The binder in this run covers a largely nonpolar surface: one face of a helix, plus neighboring loops and a strand, with charged residues around the rim. That surface belongs to a Cohnella protein annotated as proteasome lid subunit RPN8/RPN11, which carries a Jab1/MPN metalloenzyme (JAMM) motif. All structures and binding effects here are computed estimates, and none has been tested experimentally.

The target, possibly a single domain of the protein: MRHSPEVQMTEQLLRALIEGCREAIPLEACGVLLGASDDAVLAVHDAVFIPNAAAAPEASFAFEPSAWIAAAFAAQKSRRLVVGFFHSHPASPPLPSDRDLRGWDGFGCHLIIGFRPSEAVRAYKANDDGTWEGLRLSLL

The starting design, an 81-residue helical minibinder: MELLRAVRSAPNLTPEQIVEAMVEQAKKEGDYESLLFVLMYIRSGLGKYDEEKVRKVAEEVKDMSMEEIDAELDEWLKENR

Modelled complex:
Amino acid sequence: MRHSPEVQMTEQLLRALIEGCREAIPLEACGVLLGASDDAVLAVHDAVFIPNAAAAPEASFAFEPSAWIAAAFAAQKSRRLVVGFFHSHPASPPLPSDRDLRGWDGFGCHLIIGFRPSEAVRAYKANDDGTWEGLRLSLL
Amino acid sequence: MELLRAVRSAPNLTPEQIVEAMVEQAKKEGDYESLLFVLMYIRSGLGKYDEEKVRKVAEEVKDMSMEEIDAELDEWLKENR
């Protein structure tokens, strides 16, 4: 079995990501991760918040379509690669819900930022069976 | 090619929402590359990502003019709104 990549990001970026998610409480925050990856390492260089347009944003997320596409076009023009996505759980741990499991086709990685019982961040990849597998997250 | 895969993978969006936003953004950018990217997305299919199909579409569209691309995008919007 091929082992999963390690996710790497700076402590400064992780702190900014958590703080941005905290500012959205009680709503879920979400966005896109930009960086680089190979078989061993998925490096996150930046995180771009996308407005949450879900009908029930306290318990679910969906990218506002225009903002997502603008961010994708900007990434292309600056030659930055999308390496994954993120969202937050304002009132629960960073564990995927059934809804989270169904909403992502497994491109790249996915970070969940949870705030209860305390703040924590976990990185995931999708398995072929639709489950999510935890990835090692290393701070640079 | 990697961006096409990423755009299709965004959680909880329908293909129709993505195409509408992409056309709007490409018209705002106003450049050939942006319009071509949207055309490639549409022609390669709104289903699951298929790298071989994307490569085939890229070859089919590589010599299209901006005017030809605009016309096809306008026709797609008229038929799919």

## Trial 1: M66I

Q: The binder's M66, in helix 5, makes no lasting contact with the target. Is M66I likely to gain or lose affinity?

A: Likely neither; predicted affinity holds. Isoleucine also stays clear of the target, so this nonpolar swap probably matters little to the interface. The starting design stays.

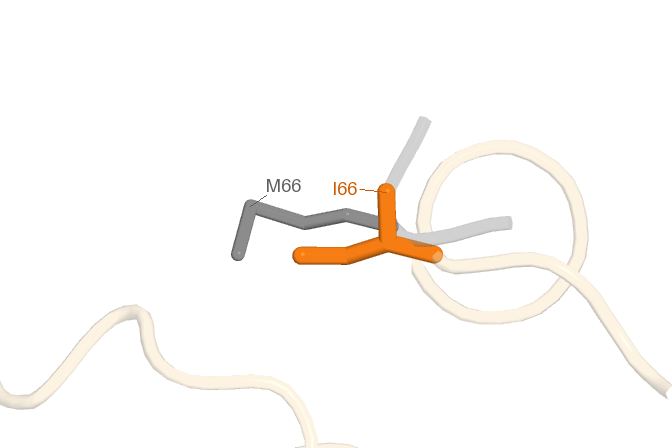
M66I has no target residue close enough to draw; in close-ups, the old side chain is gray, the new one orange and target residues blue. Each close-up shows one of several predicted models, with close polar atoms joined by dashes; the discussion ignores those that don't recur across predictions.

## Trial 2: A6L

Q: A6, in the binder's first helix, rests against the target's V82 and F107. Does A6L reduce predicted affinity?

A: No, it leaves it about as is. Leucine additionally reaches the target's W68 and A72, but the binder's S9 loses its hydrogen bond to target D105. The gain and loss may cancel, and alanine stays.

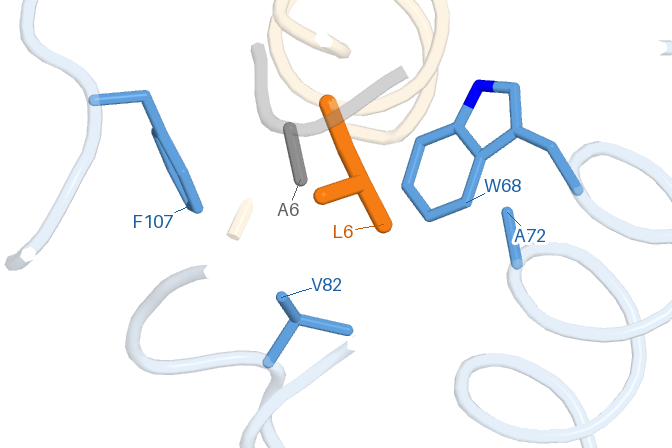
A6L with the target's W68, A72, V82 and F107.

## Trial 3: L3I/L13A/E29A

Q: The binder's L3 touches the target's A72 and Q76, its loop residue L13 lies against target F63 and W68, and its E29 forms a salt bridge with target K77. What is the verdict on L3I/L13A/E29A?

A: Predicted to be detrimental. I3 keeps leucine's partners, but neither alanine holds on to the target. Losing nonpolar contact and a charge pair together could explain the drop.

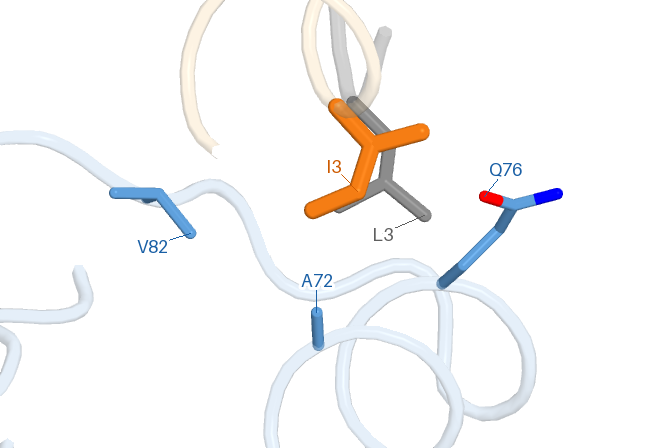
L3I with the target's A72, Q76 and V82.

## Trial 4: E2A/N12L/M22I

Q: The binder's E2 grazes target F107. Its N12 hydrogen-bonds to the backbone of target F61 and touches A62, while its M22, in helix 2, meets target I69. Does E2A/N12L/M22I outperform the best design so far at predicted binding?

A: No, it underperforms. A2 changes little and I22 adds the target's F73, but L12 only brushes target F63 and W68. Leucine's side chain cannot hydrogen-bond, a plausible cost here.

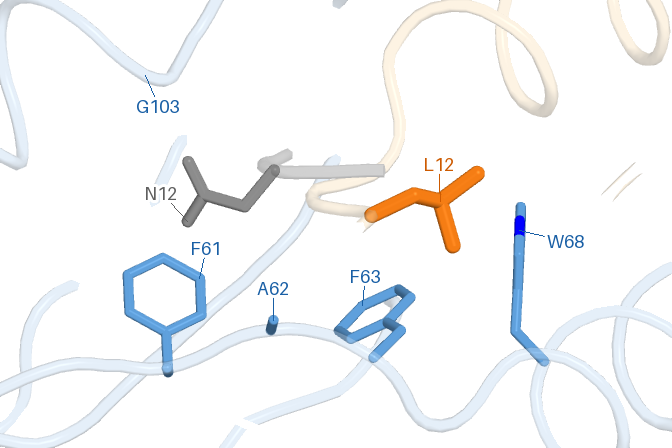
N12L with the target's F61, A62, F63, W68 and G103.

## Trial 5: N12G/M22F/S34E/W76F

Q: Alongside N12 and M22, this trial changes the binder's S34, which touches target F73 and hydrogen-bonds to K77, and the binder's W76, which is off the interface. Is N12G/M22F/S34E/W76F likely to gain or lose affinity?

A: Likely to lose it. F22 reaches the target's F73 and E34 pairs with its K77, but G12 loses the hydrogen bond to target F61. Both losing variants at position 12 lack that bond, which suggests it matters, though neither isolates it.

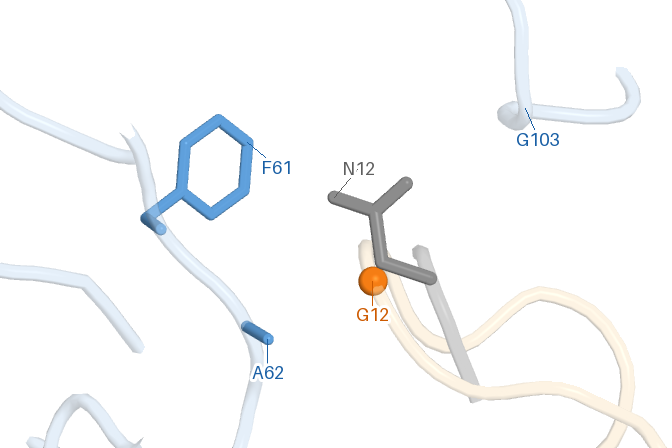
N12G with the target's F61, A62 and G103.

## Trial 6: R5N/L13A/E24R

Q: The binder's R5 leans on target F107, L13 on target F63 and W68, and E24 just skims target S66. Does R5N/L13A/E24R reduce predicted affinity?

A: No, it stays about level. N5 still meets the target's F107, while A13 and R24 make no lasting contact. The binder's V7 and I18 now reach target I69, perhaps compensating. L13A is evidently tolerable in some combinations, but the starting design remains the best so far.

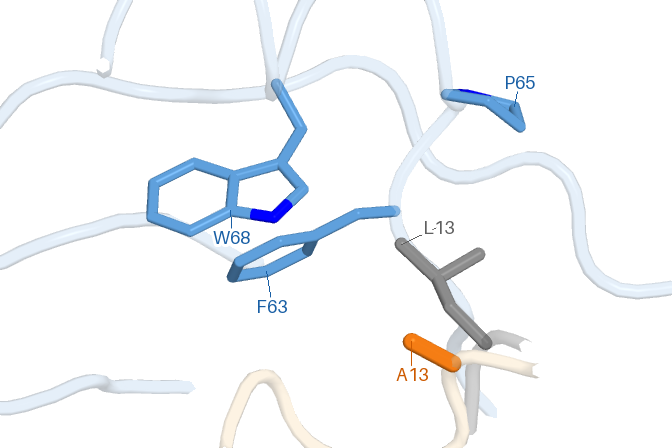
L13A with the target's F63, P65 and W68.

## Trial 7: A21D

Q: A21, in the binder's helix 2, sits against the target's P65 and I69. What is the verdict on A21D?

A: Predicted to be beneficial. Aspartate contacts the target's S66 and I69. Elsewhere, the binder's I18 reaches target I69, and its E33 meets target Q76 and forms a salt bridge with R79. A polar side chain may suit the spot beside the target's serine, or the benefit may come from a small resettling of the binder. A21D is carried forward.

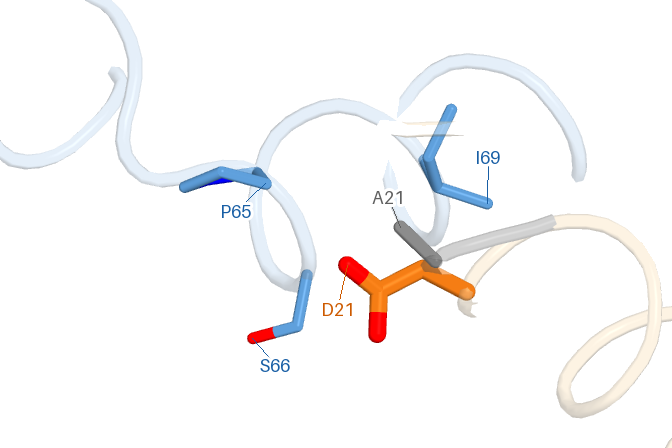
A21D with the target's P65, S66 and I69.

## Trial 8: D31E

Q: The binder's loop residue D31 forms a salt bridge with target K77. Does D31E outperform the best design so far at predicted binding?

A: No, it underperforms. The bridge survives, but the binder's L13, I18 and D21 lose touch with target W68, I69 and S66, respectively. In this setting, the longer side chain may nudge the binder out of position.

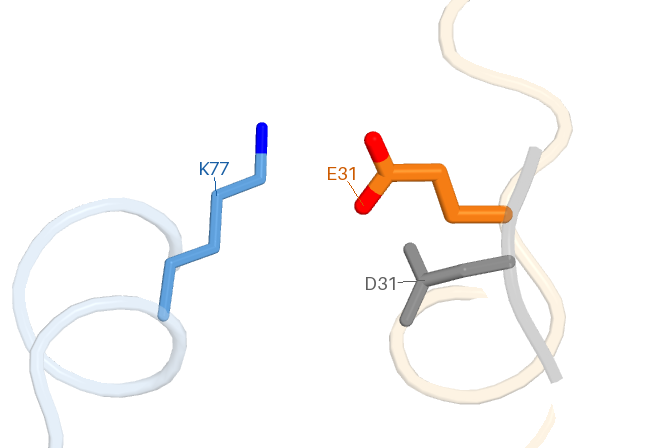
D31E with the target's K77.

## Trial 9: V7T/A26G/E33A/S34P

Q: The binder's V7 lightly touches target W68, I69 and A72. Its A26 and S34 meet target F73, and its E33 engages target Q76 and R79. Is V7T/A26G/E33A/S34P likely to gain or lose affinity?

A: Likely to lose a great deal. No reliable bound arrangement emerges, so there are no contacts to read. Glycine and proline can both destabilize helices, and alanine cannot form a salt bridge, so there are several possible causes.

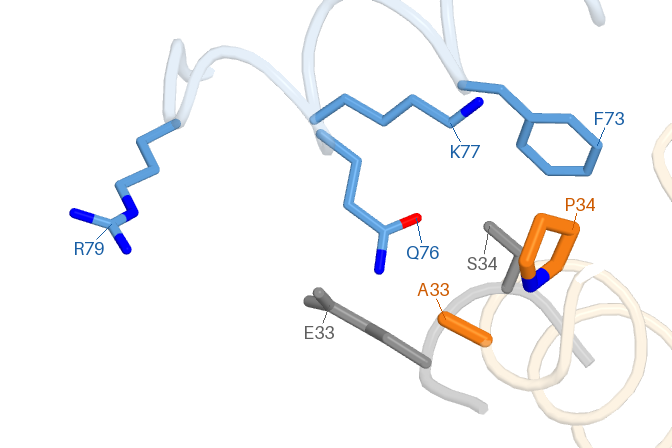
S34P and E33A with the target's F73, Q76, K77 and R79.

## Trial 10: Q25Y/D31N/S34L

Q: The binder's Q25 lies across target I69 and F73, D31 pairs with target K77, and S34 touches target F73. Does Q25Y/D31N/S34L reduce predicted affinity?

A: Yes, sharply. Y25 contacts the target's S66 instead, N31 loses the salt bridge, and L34 meets target I69 and F73. The binder's L13 also leaves target F63 and W68. The binder appears to shift, perhaps because tyrosine fits poorly where glutamine sat.

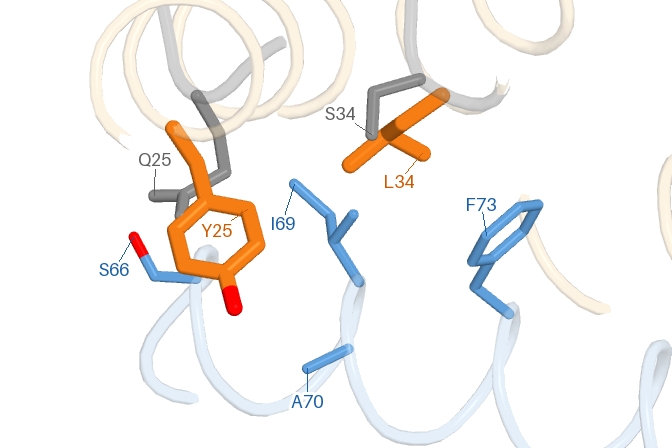
Q25Y and S34L with the target's S66, I69, A70 and F73, the old binder overlaid on the new pose.

## Trial 11: M22F/E29L/F37Y

Q: The binder's M22 touches target I69, E29 pairs with target K77, and F37, in helix 3, rests on target F73. What is the verdict on M22F/E29L/F37Y?

A: Predicted to be beneficial. F22 and L29 both reach the target's F73, and Y37 moves to its Q76. The binder's Q25 gains hydrogen bonds to the backbone of target S66 and A70. Those bonds and the nonpolar cover may outweigh the lost salt bridge, though no single substitution can claim the credit. All three are carried forward.

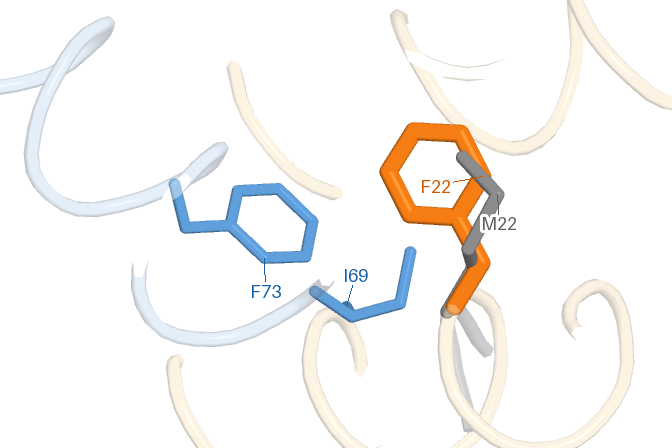
M22F with the target's I69 and F73.

## Trial 12: E2K/F22M/D31E/S34F

Q: The binder's E2 grazes target L81 and F107, and F22 covers target I69 and F73. Its D31 and S34 make polar contacts with target K77, with S34 also touching F73. Does E2K/F22M/D31E/S34F outperform the best design so far at predicted binding?

A: Yes, it outperforms. F34 spreads across the target's F73, Q76 and K77, and E31 keeps the salt bridge. M22 retreats to target I69, while K2 only skims target L81. The new ring plausibly takes over covering the target's F73. D31E was unfavorable alone, so it is either outweighed or better suited to these neighbors. All four are carried forward.

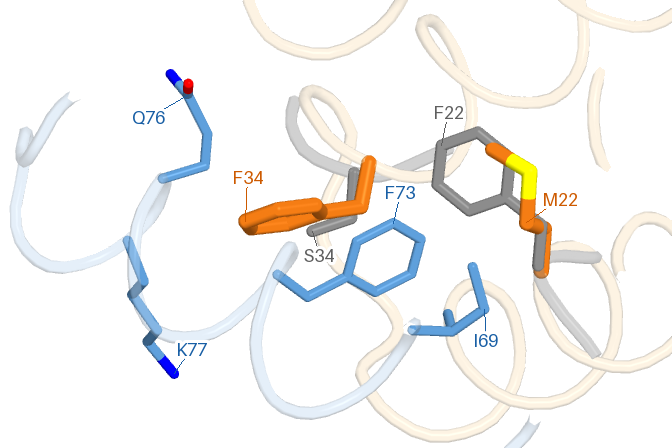
S34F and F22M with the target's I69, F73, Q76 and K77.

## Trial 13: A6F/A10V/L13W/E33W

Q: The binder's A6 meets target V82 and F107, while A10 and L13 meet target F63 and W68. Its E33 hydrogen-bonds to target Q76 and pairs with R79. Is A6F/A10V/L13W/E33W likely to gain or lose affinity?

A: Likely to lose heavily, and the modeled binder finds no convincing placement. Every substitution adds bulk, which may overcrowd the interface, and tryptophan gives up the charge facing the target's R79.

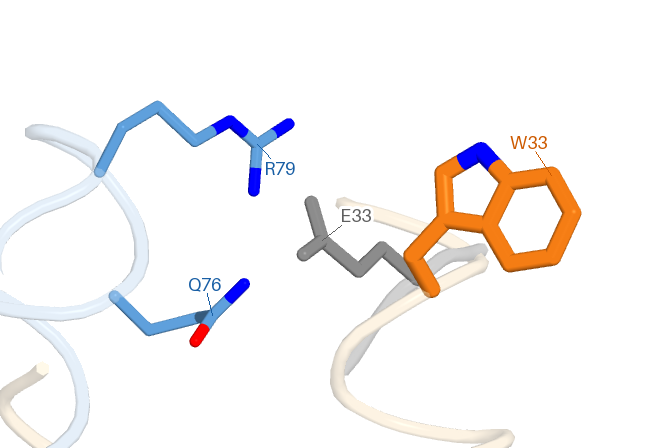
E33W with the target's Q76 and R79, the variant overlaid on the earlier design's pose.

## Trial 14: R5P

Q: The binder's R5 now forms a salt bridge with target D105 as well as lying against F107. Does R5P reduce predicted affinity?

A: Yes, by a wide margin. P5 touches the target's L81, and the binder's R8 takes over arginine's old partners, but its L3 loses target A72, F73 and Q76. Since asparagine was tolerated here in trial 6, proline's distortion of helix 1 is a likelier cause than the missing charge.

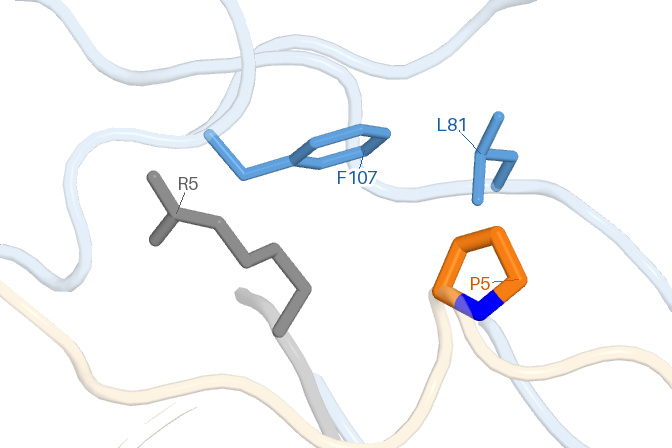
R5P with the target's L81 and F107, the old binder overlaid on the new pose.

## Trial 15: V57A

Q: The binder's V57, in helix 4, has no lasting contact with the target. What is the verdict on V57A?

A: Predicted to be strongly detrimental. A57 is also off the interface, so direct contacts do not explain this. The binder's I18 loses target I69, and its Q25 loses hydrogen bonding to target S66. Valine may help support the fold that positions helix 2.

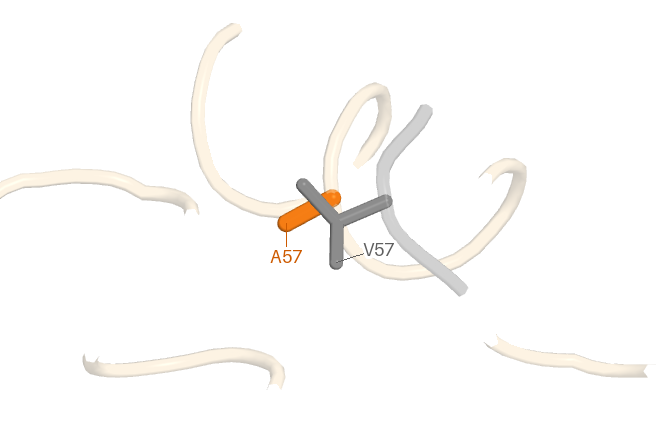
V57A, with no target residue close enough to draw.

## Trial 16: R5N/M22K/Q25T/E33M

Q: The binder's R5 and E33 pair with target D105 and R79, and M22 touches target I69. Its Q25 hydrogen-bonds to target S66 and A70 while lying against I69 and F73. Does R5N/M22K/Q25T/E33M outperform the best design so far at predicted binding?

A: No, it falls far short, with no dependable model of the complex. Both charge pairs become impossible, lysine brings a charge to a nonpolar spot, and threonine is probably too short to replace glutamine. Any of these could contribute.

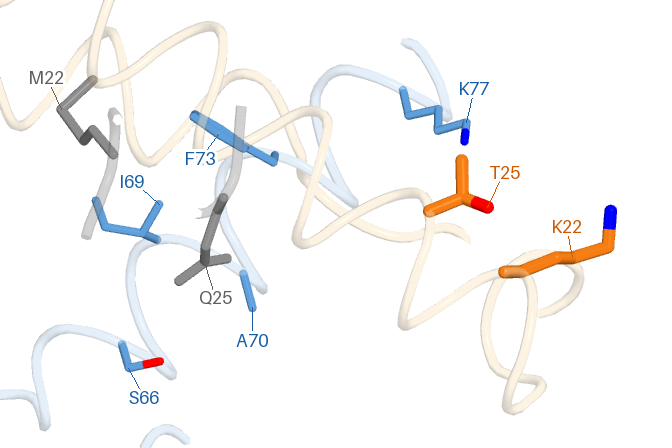
Q25T and M22K with the target's S66, I69, A70, F73 and K77, the variant overlaid on the earlier design's pose.

## Trial 17: K2L/S9D/M22N/E31R

Q: The binder's K2 skims target L81, and S9 touches target F85 and F107 while hydrogen-bonding to D105. Its M22 meets target I69, and E31 pairs with target K77. Is K2L/S9D/M22N/E31R likely to gain or lose affinity?

A: Likely to lose a lot; the binding geometry is left uncertain. Repulsion is a reasonable guess, since D9 would face the target's D105 and R31 its K77. N22 would also put a polar group beside target I69.

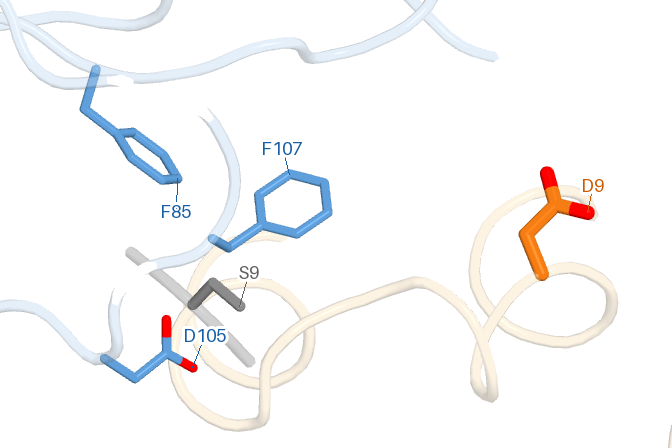
S9D with the target's F85, D105 and F107, the variant overlaid on the earlier design's pose.

## What the predictions favor

The best design overall comes from trial 12 and differs from the start by E2K/A21D/E29L/D31E/S34F/F37Y. It is predicted to bind far better than the starting design, with a confidently modeled interface.

Its sequence: MKLLRAVRSAPNLTPEQIVEDMVEQAKKLGEYEFLLYVLMYIRSGLGKYDEEKVRKVAEEVKDMSMEEIDAELDEWLKENR

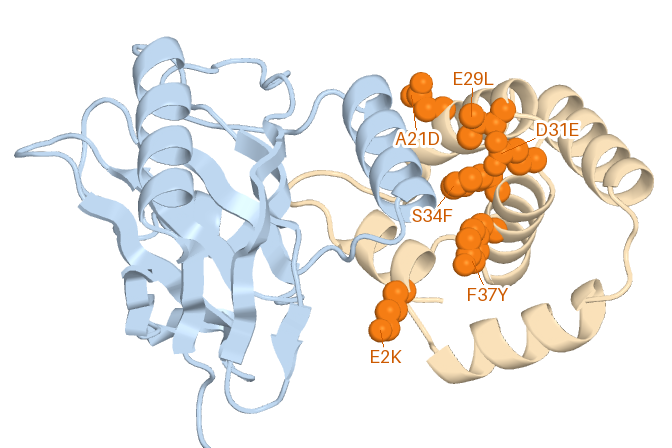
The whole final complex, with the target pale blue, the binder pale orange and side chains that differ from the start shown as orange spheres.

The predictions favor nonpolar cover along the target's helix. The binder's I18 and M22 meet target I69, and its L3 and F34 meet target F73. Small side chains at binder positions 6, 9 and 10, along with P11 and L13, fit the target patch formed by F61, F63, W68, V82, F85 and F107. Position 6 also tolerates leucine.

Around that core, the models favor well-placed polar groups. The binder's N12 and Q25 hydrogen-bond to the target's backbone, its S9 bonds to target D105, and its D21 sits beside target S66. Acidic residues at binder positions 31 and 33 complement the target's K77 and R79, and arginine at position 5 complements its D105.

The predictions argue against proline at binder position 5 and against shrinking V57, even though it lies off the interface. Less certainly, because these changes came in groups, they argue against replacing N12 or Q25, adding bulk at several contact sites at once, putting polar residues at position 22, and facing the target's charged residues with like charges.